# Swaps in a minibinder against a DUF6301 family protein

The target was a DUF6301 family protein from Actinomycetes.

Target sequence: MAEFRIVTEDELRPVLGTLNSMDWPVPFDMVPELFQQLGWEKQRRKGGKTSFPISFPIVSVGDLQGELSRVEFRVSDTLPGASVENEGVVERAFPEAVRVVSSCLGVEPTDTPWVDPGVQWNLDGGRQINLIQGEKTIELLYWSKRLADIERYERSRGVDPAHDLDDRE

Starting binder sequence: SMTLEELAEVVKEILVARLTEEGERRGRNFSLENIIDVAEEFVEIFDPQDIAAHIPDAVAFLMGELEDIAEEEN

Predicted structure:
Amino acid sequence: MAEFRIVTEDELRPVLGTLNSMDWPVPFDMVPELFQQLGWEKQRRKGGKTSFPISFPIVSVGDLQGELSRVEFRVSDTLPGASVENEGVVERAFPEAVRVVSSCLGVEPTDTPWVDPGVQWNLDGGRQINLIQGEKTIELLYWSKRLADIERYERSRGVDPAHDLDDRE
Amino acid sequence: SMTLEELAEVVKEILVARLTEEGERRGRNFSLENIIDVAEEFVEIFDPQDIAAHIPDAVAFLMGELEDIAEEEN
């Protein structure tokens, strides 16, 4: 059986290093230069392909009020379907993904994502990283302070994410 | 047997069909030209075997591209 690959520290560190060193808030117009620096291939609007040697290395970005708000990418292979067996593969691999990201950041996660299973880092300056234990893959969500603060506010109000967040796509 | 180039064409046709169907399901009438364009760009960027194994993910990604294009055109 083929091994379920997680990105290595050497593969991930340059990406997180670049994102952490940018002059936040980052104008959305800088995304093409960011992709060029990372060796990523940009599709027309919201994302593209990372350089990670994993199956289906998809990345997406988002903007909020002209600022880059999120960079979200897979950090593992993607399994071909959702199943209890495949969820188990992802679950068993997740601790190694946590170790890899923690090593690249130099800190342990202190929190959990609001909606999905995983772990969360809150960076100095207010940016946020979520590492998501998905059904078929492991994703890293790198959020601007502005986007993270919106979620922090809604979470602090006791908003029901299953009900009220459906309108935020 | 099918070459990678032949697989890419088959996958593109599947994506165009699925994006058209999903657009209709959502009450969106994206232009066929835009649907073909985003599908063509996607198969040029991603390995056709990866796309074939992950059609629902590819469709979800490309629907986002189409929504952004439609918003920009309006």

All structures and binding changes here were predicted by a computational model, not measured.

## T3S

With T3S, predicted binding stayed put. Binder T3 sat in a loop near the start of the chain, and neither threonine nor the smaller serine made a lasting contact with the target. Binder F61 stopped packing against target Q43 at no apparent cost. The starting design remained the current lead.

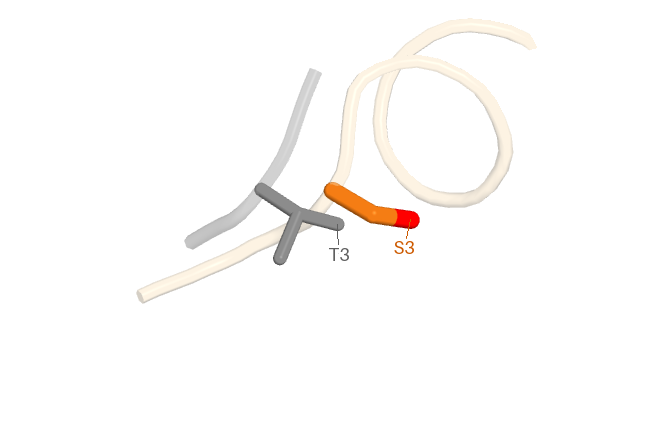
Binder T3S, with the old side chain gray and the new one orange; target residues, blue in close-ups, were too distant to draw. Only one of the repeated predictions is pictured each time, with dashes for its possible hydrogen bonds; some don't hold up in repeat predictions, and the text doesn't count them.

## V38L+D50Y+F61L

The next candidate, V38L+D50Y+F61L, was predicted to bind far more loosely than the current lead. Beforehand, binder V38 in helix 2 made a backbone hydrogen bond to target Q43, D50 in helix 3 lay against target F56, and F61 in helix 4 covered target Q43, G47 and I58. The variant could not be placed reliably on the target, and no single swap could be blamed. It was dropped.

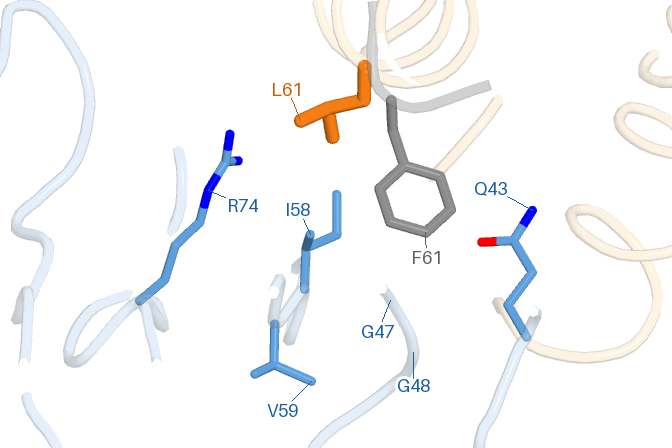
Binder F61L with target Q43, G47, G48, I58, V59 and R74.

## V38A

The V38A variant, set against the current lead, was modelled as an equivalent binder. Alanine kept the backbone hydrogen bond to target Q43. A main-chain bond does not require valine's branched side chain, which probably explained the tolerance. The swap was not kept.

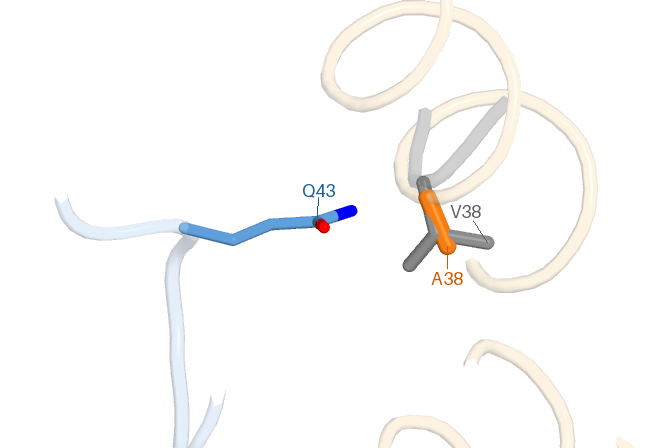
Binder V38A beside target Q43.

## I51T

Computed binding under I51T was preserved. Binder I51, in helix 3, only grazed target F56, as did the smaller, more polar threonine. Binder F46 lost its packing against that ring. Isoleucine's hydrophobic bulk seemed to contribute little, and the current lead stood.

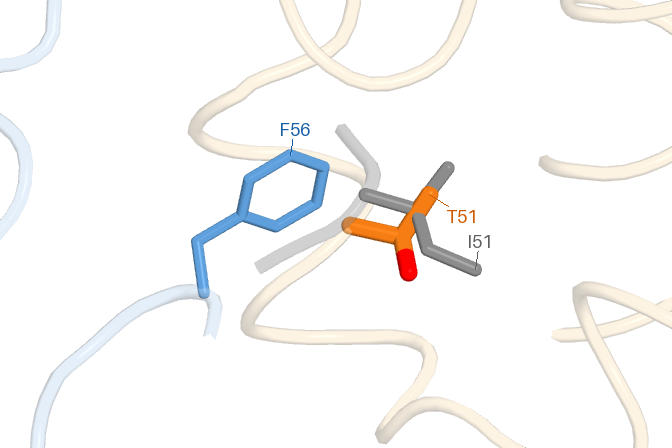
Binder I51T near target F56.

## E65D

For E65D, the predicted outcome was essentially no change in affinity. Binder E65, in helix 4, had hydrogen-bonded to the backbone of target R45 and K46 and rested against R45. Aspartate, a methylene shorter, kept only the packing, and the bond from binder V38 to target Q43 also went. These hydrogen bonds therefore looked dispensable, but the swap was not adopted.

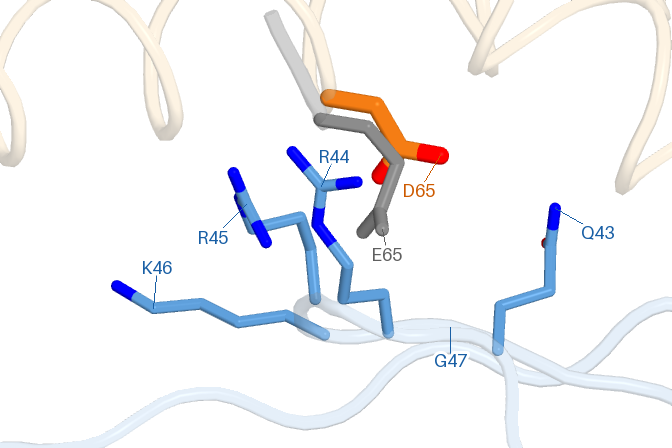
Binder E65D along target Q43, R44, R45, K46 and G47.

## D50M+F61L+I69L

With D50M+F61L+I69L, predicted binding held level. Binder M50 reached target S55 as well as F56. Binder L61 kept only target I58, and L69 in helix 4 kept target R44 but lost R45. Binder D68 gained a salt bridge to target R45, while binder E41 and E65 shed some contacts.

Gains and losses may have cancelled, and the current lead stayed. Since F61L was tolerated here, the earlier setback more likely involved V38L, D50Y or the combination.

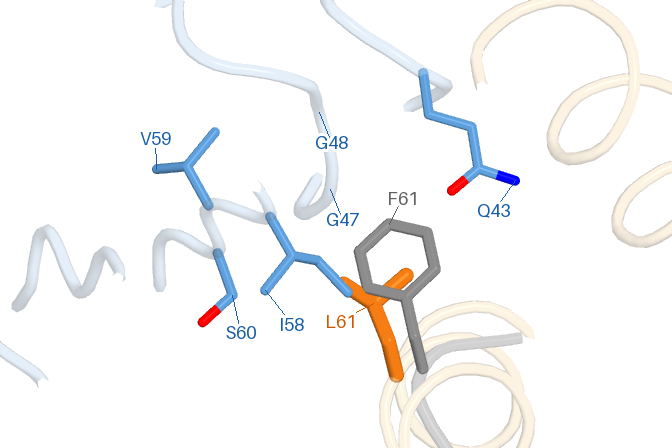
Binder F61L with target Q43, G47, G48, I58, V59 and S60.

## F42Y

The F42Y candidate came out as a looser predicted binder than the current lead. Binder F42, in helix 2, had packed against target F56. Tyrosine adds only a hydroxyl, yet no dependable bound arrangement emerged. The site may have lacked room or a partner for that polar group. Phenylalanine was retained.

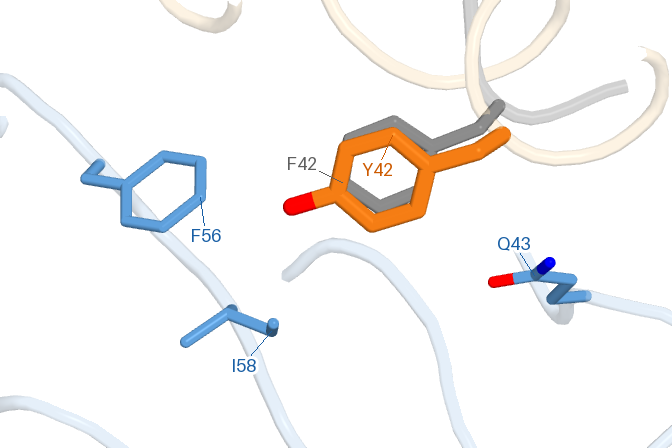
Binder F42Y with target Q43, F56 and I58.

## I69V

Set against the current lead, I69V was expected to bind about equally well. Binder I69 had touched target R44 and R45, whose long side chains offer nonpolar surface as well as charge. The shorter valine reached only R45. Binder E65 also let go of target R45, and binder V38 lost its bond to target Q43. The interface apparently tolerated this thinning, and the starting design carried on.

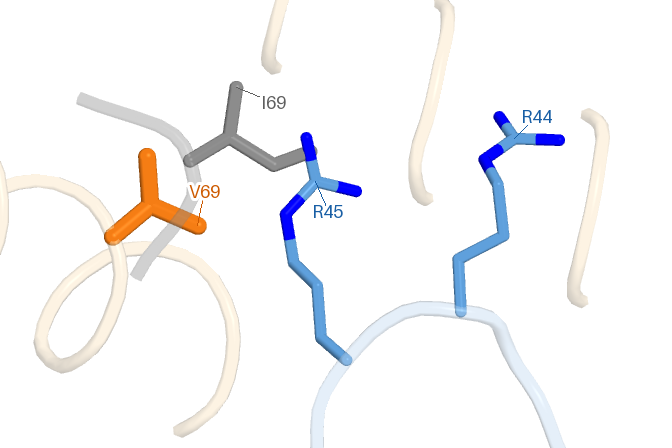
Binder I69V beside target R44 and R45.

## H54N+L62I+E65H

Modelled binding under H54N+L62I+E65H was improved. In a binder loop, N54 kept histidine's contact with target F56 but lost T78. In helix 4, binder L62 had brushed target Q43, whereas I62 made no lasting contact. Binder H65 packed against target Q43 in place of glutamate's contacts with target R45 and K46.

Binder D68 gained a salt bridge to target R45, while binder E41, F46 and F61 gave up some contact. Histidine's flat ring may have suited the target surface, but this candidate could not separate the swaps. It became the current lead.

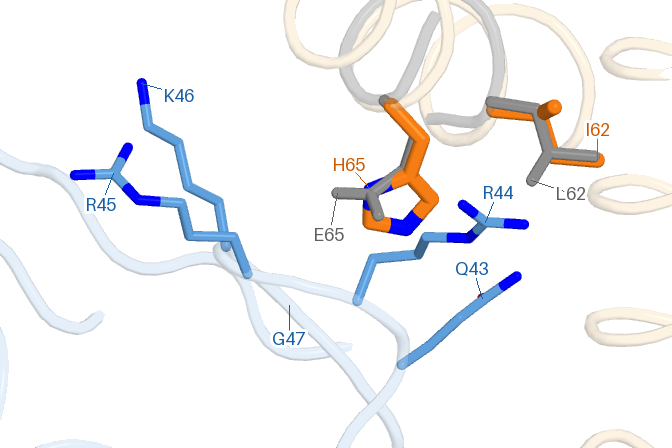
Binder L62I+E65H with target Q43, R44, R45, K46 and G47.

## D57N

For D57N, the prediction was a large loss of affinity. Binder D57, in helix 4, had packed against target F56 and formed salt bridges with target R74 and K136. Asparagine kept the packing but offered only a hydrogen bond to K136. Because the side chains are so alike in shape, the lost negative charge was the likely cause. A new hydrogen bond from binder H65 to target Q43 did not compensate, and D57 stayed.

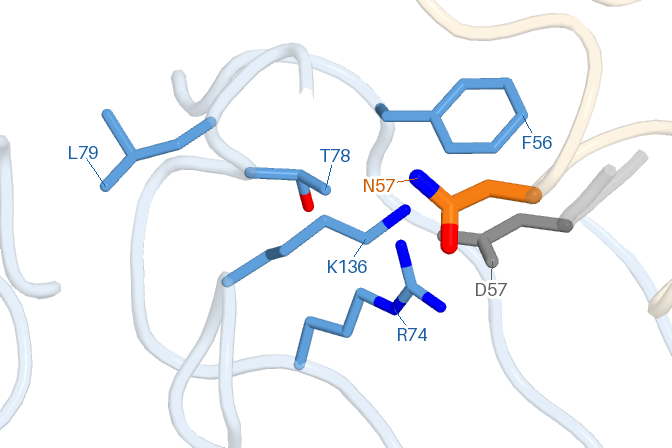
Binder D57N among target F56, R74, T78, L79 and K136.

## I51G

With I51G, predicted binding went up. Glycine gave up isoleucine's glancing touch on target F56, but the neighboring binder D50 now packed against F56 and hydrogen-bonded to its backbone. Binder F42 lost contact with target Q43. Removing the side chain may have let helix 3 settle in a way that branched isoleucine and threonine did not. The swap joined the current lead.

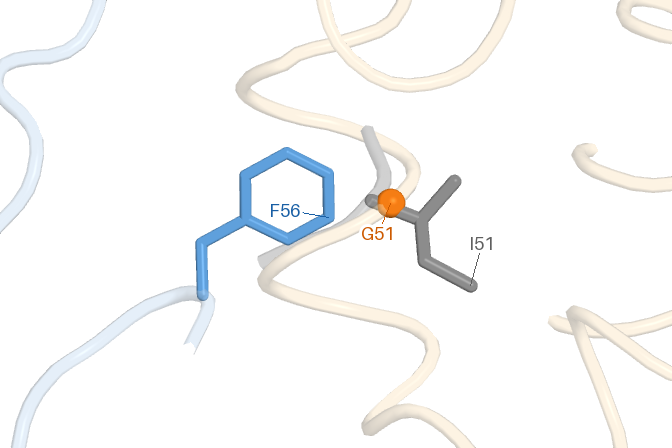
Binder I51G near target F56.

## E72Q

The E72Q candidate was computed to bind more tightly than the current lead. Binder E72, late in helix 4, had formed a salt bridge with target R45. Neutral glutamine packed against that arginine instead, and binder D68 gained packing there too. Since D68 already paired with R45, a further negative charge nearby may have been unhelpful. The swap was carried forward.

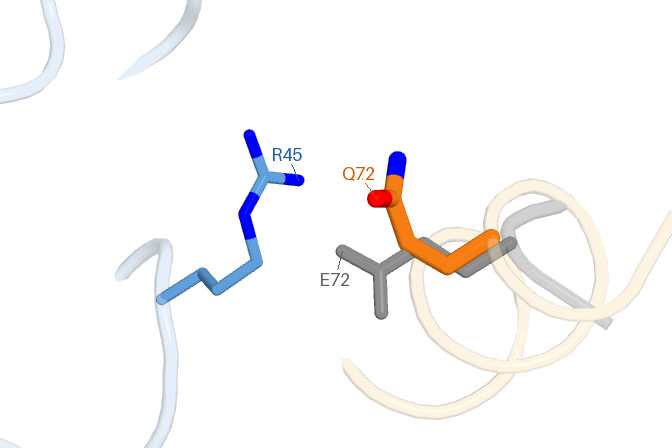
Binder E72Q beside target R45.

## A39V+G51I+A53D

Compared with the current lead, A39V+G51I+A53D was a weaker predicted binder. Binder position 39, in helix 2, stayed off the target. Restored I51 grazed target F56, and D53 in helix 3 packed against target P80, which alanine had only skimmed.

Binder F46 and N54 gained contacts, but binder E41, F61 and H65 lost packing against target Q43, G48 and G47, respectively. Undoing the glycine swap was a plausible contributor, though it was not isolated here. The candidate was set aside.

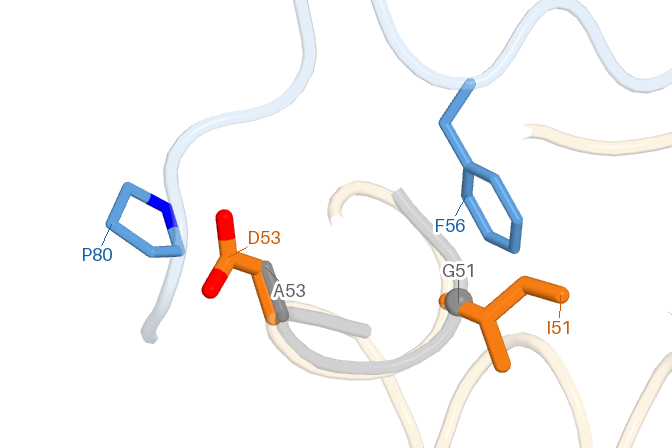
Binder G51I+A53D with target F56 and P80.

## F42H

Predicted binding under F42H was severely impaired. Binder F42 had rested against target F56, and the smaller, more polar histidine left no trustworthy model of the complex. Together with F42Y, this suggested that the site wanted a nonpolar ring and that aromaticity alone was insufficient. The current lead was unchanged.

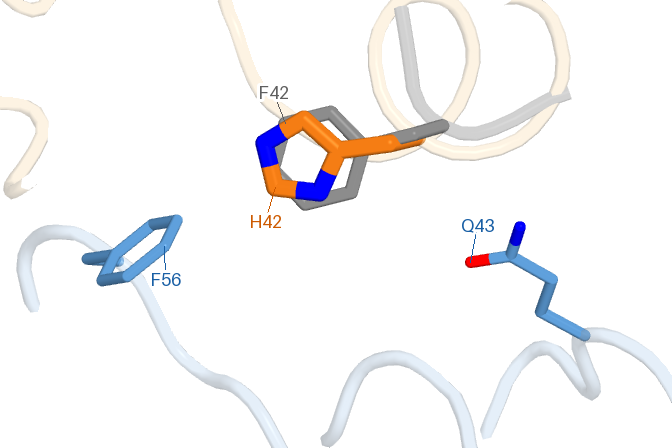
Binder F42H, overlaid on the earlier design's pose, with target Q43 and F56.

## H65E

For H65E, the computed outcome was a loss of affinity. Binder H65 had lain against target Q43, R44 and G47. Glutamate instead packed against target R44 and K46 and hydrogen-bonded to the backbone of K46 and G47, while binder V38 and F46 gained packing.

These additions did not suffice, perhaps because drawing a carboxylate out of water cost more than its bonds repaid. This lone reversal supported a role for histidine in the earlier joint gain, and H65 was kept.

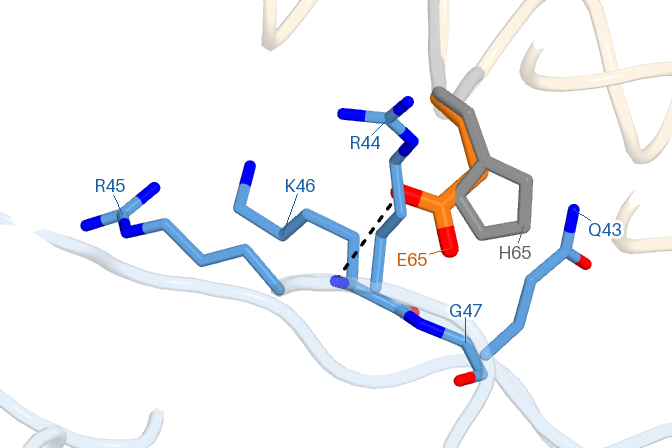
Binder H65E along target Q43, R44, R45, K46 and G47.

## A39V+F42H+H65E

With A39V+F42H+H65E, predicted binding fell steeply. Binder A39 had made no lasting contact, whereas F42 had met target F56 and H65 had met target Q43, R44 and G47. The variant's placement was too uncertain to read new contacts. F42H and H65E had each hurt alone, and F42H could have sufficed for a drop this large; the effect of A39V remained unknown. The candidate was discarded.

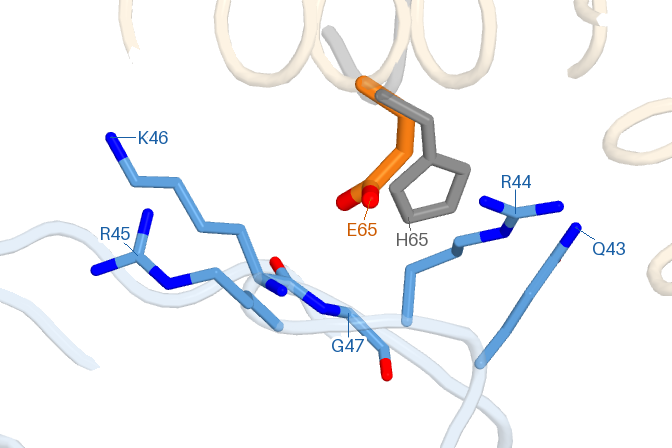
Binder H65E, overlaid on the earlier design's pose, with target Q43, R44, R45, K46 and G47.

## I51G+H54N+L62I+E65H+E72Q

The best design overall carried I51G+H54N+L62I+E65H+E72Q. It was predicted to bind far better than the starting design, with a confidently modelled interface.

Final binder sequence: SMTLEELAEVVKEILVARLTEEGERRGRNFSLENIIDVAEEFVEIFDPQDGAANIPDAVAFIMGHLEDIAEQEN

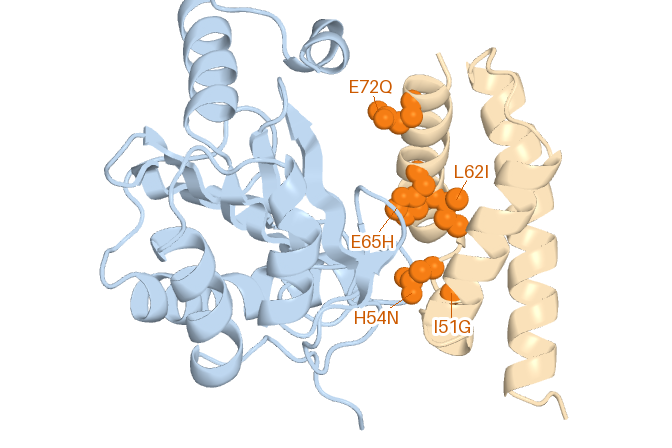
The final complex, with the target pale blue, the binder pale orange and side chains that differ from the start as orange spheres.

## What the target wanted from a binder

The predictions favored a binder that surrounded target F56 with F42, D50, N54 and D57. The clearest preferences were nonpolar phenylalanine at binder position 42 and a negative charge at 57, facing target R74 and K136. Glycine was favored at binder position 51, apparently by helping D50 reach the target backbone. Hydrophobic binder I45, F46 and F61 covered the target strands around K49 and I58.

Along target Q43 to G47, the predictions preferred histidine at binder position 65 and neutral glutamine at 72, with binder E41 and D68 supplying the salt bridges. Smaller side chains were tolerated at binder positions 38 and 69.

The predictions argued against polar rings at binder position 42, neutralizing D57, restoring glutamate at 65, and the combinations V38L+D50Y+F61L and A39V+G51I+A53D. They also cautioned against valuing every salt bridge alike: turning an acid into its amide sharply lowered predicted affinity at binder position 57, yet raised it at 72.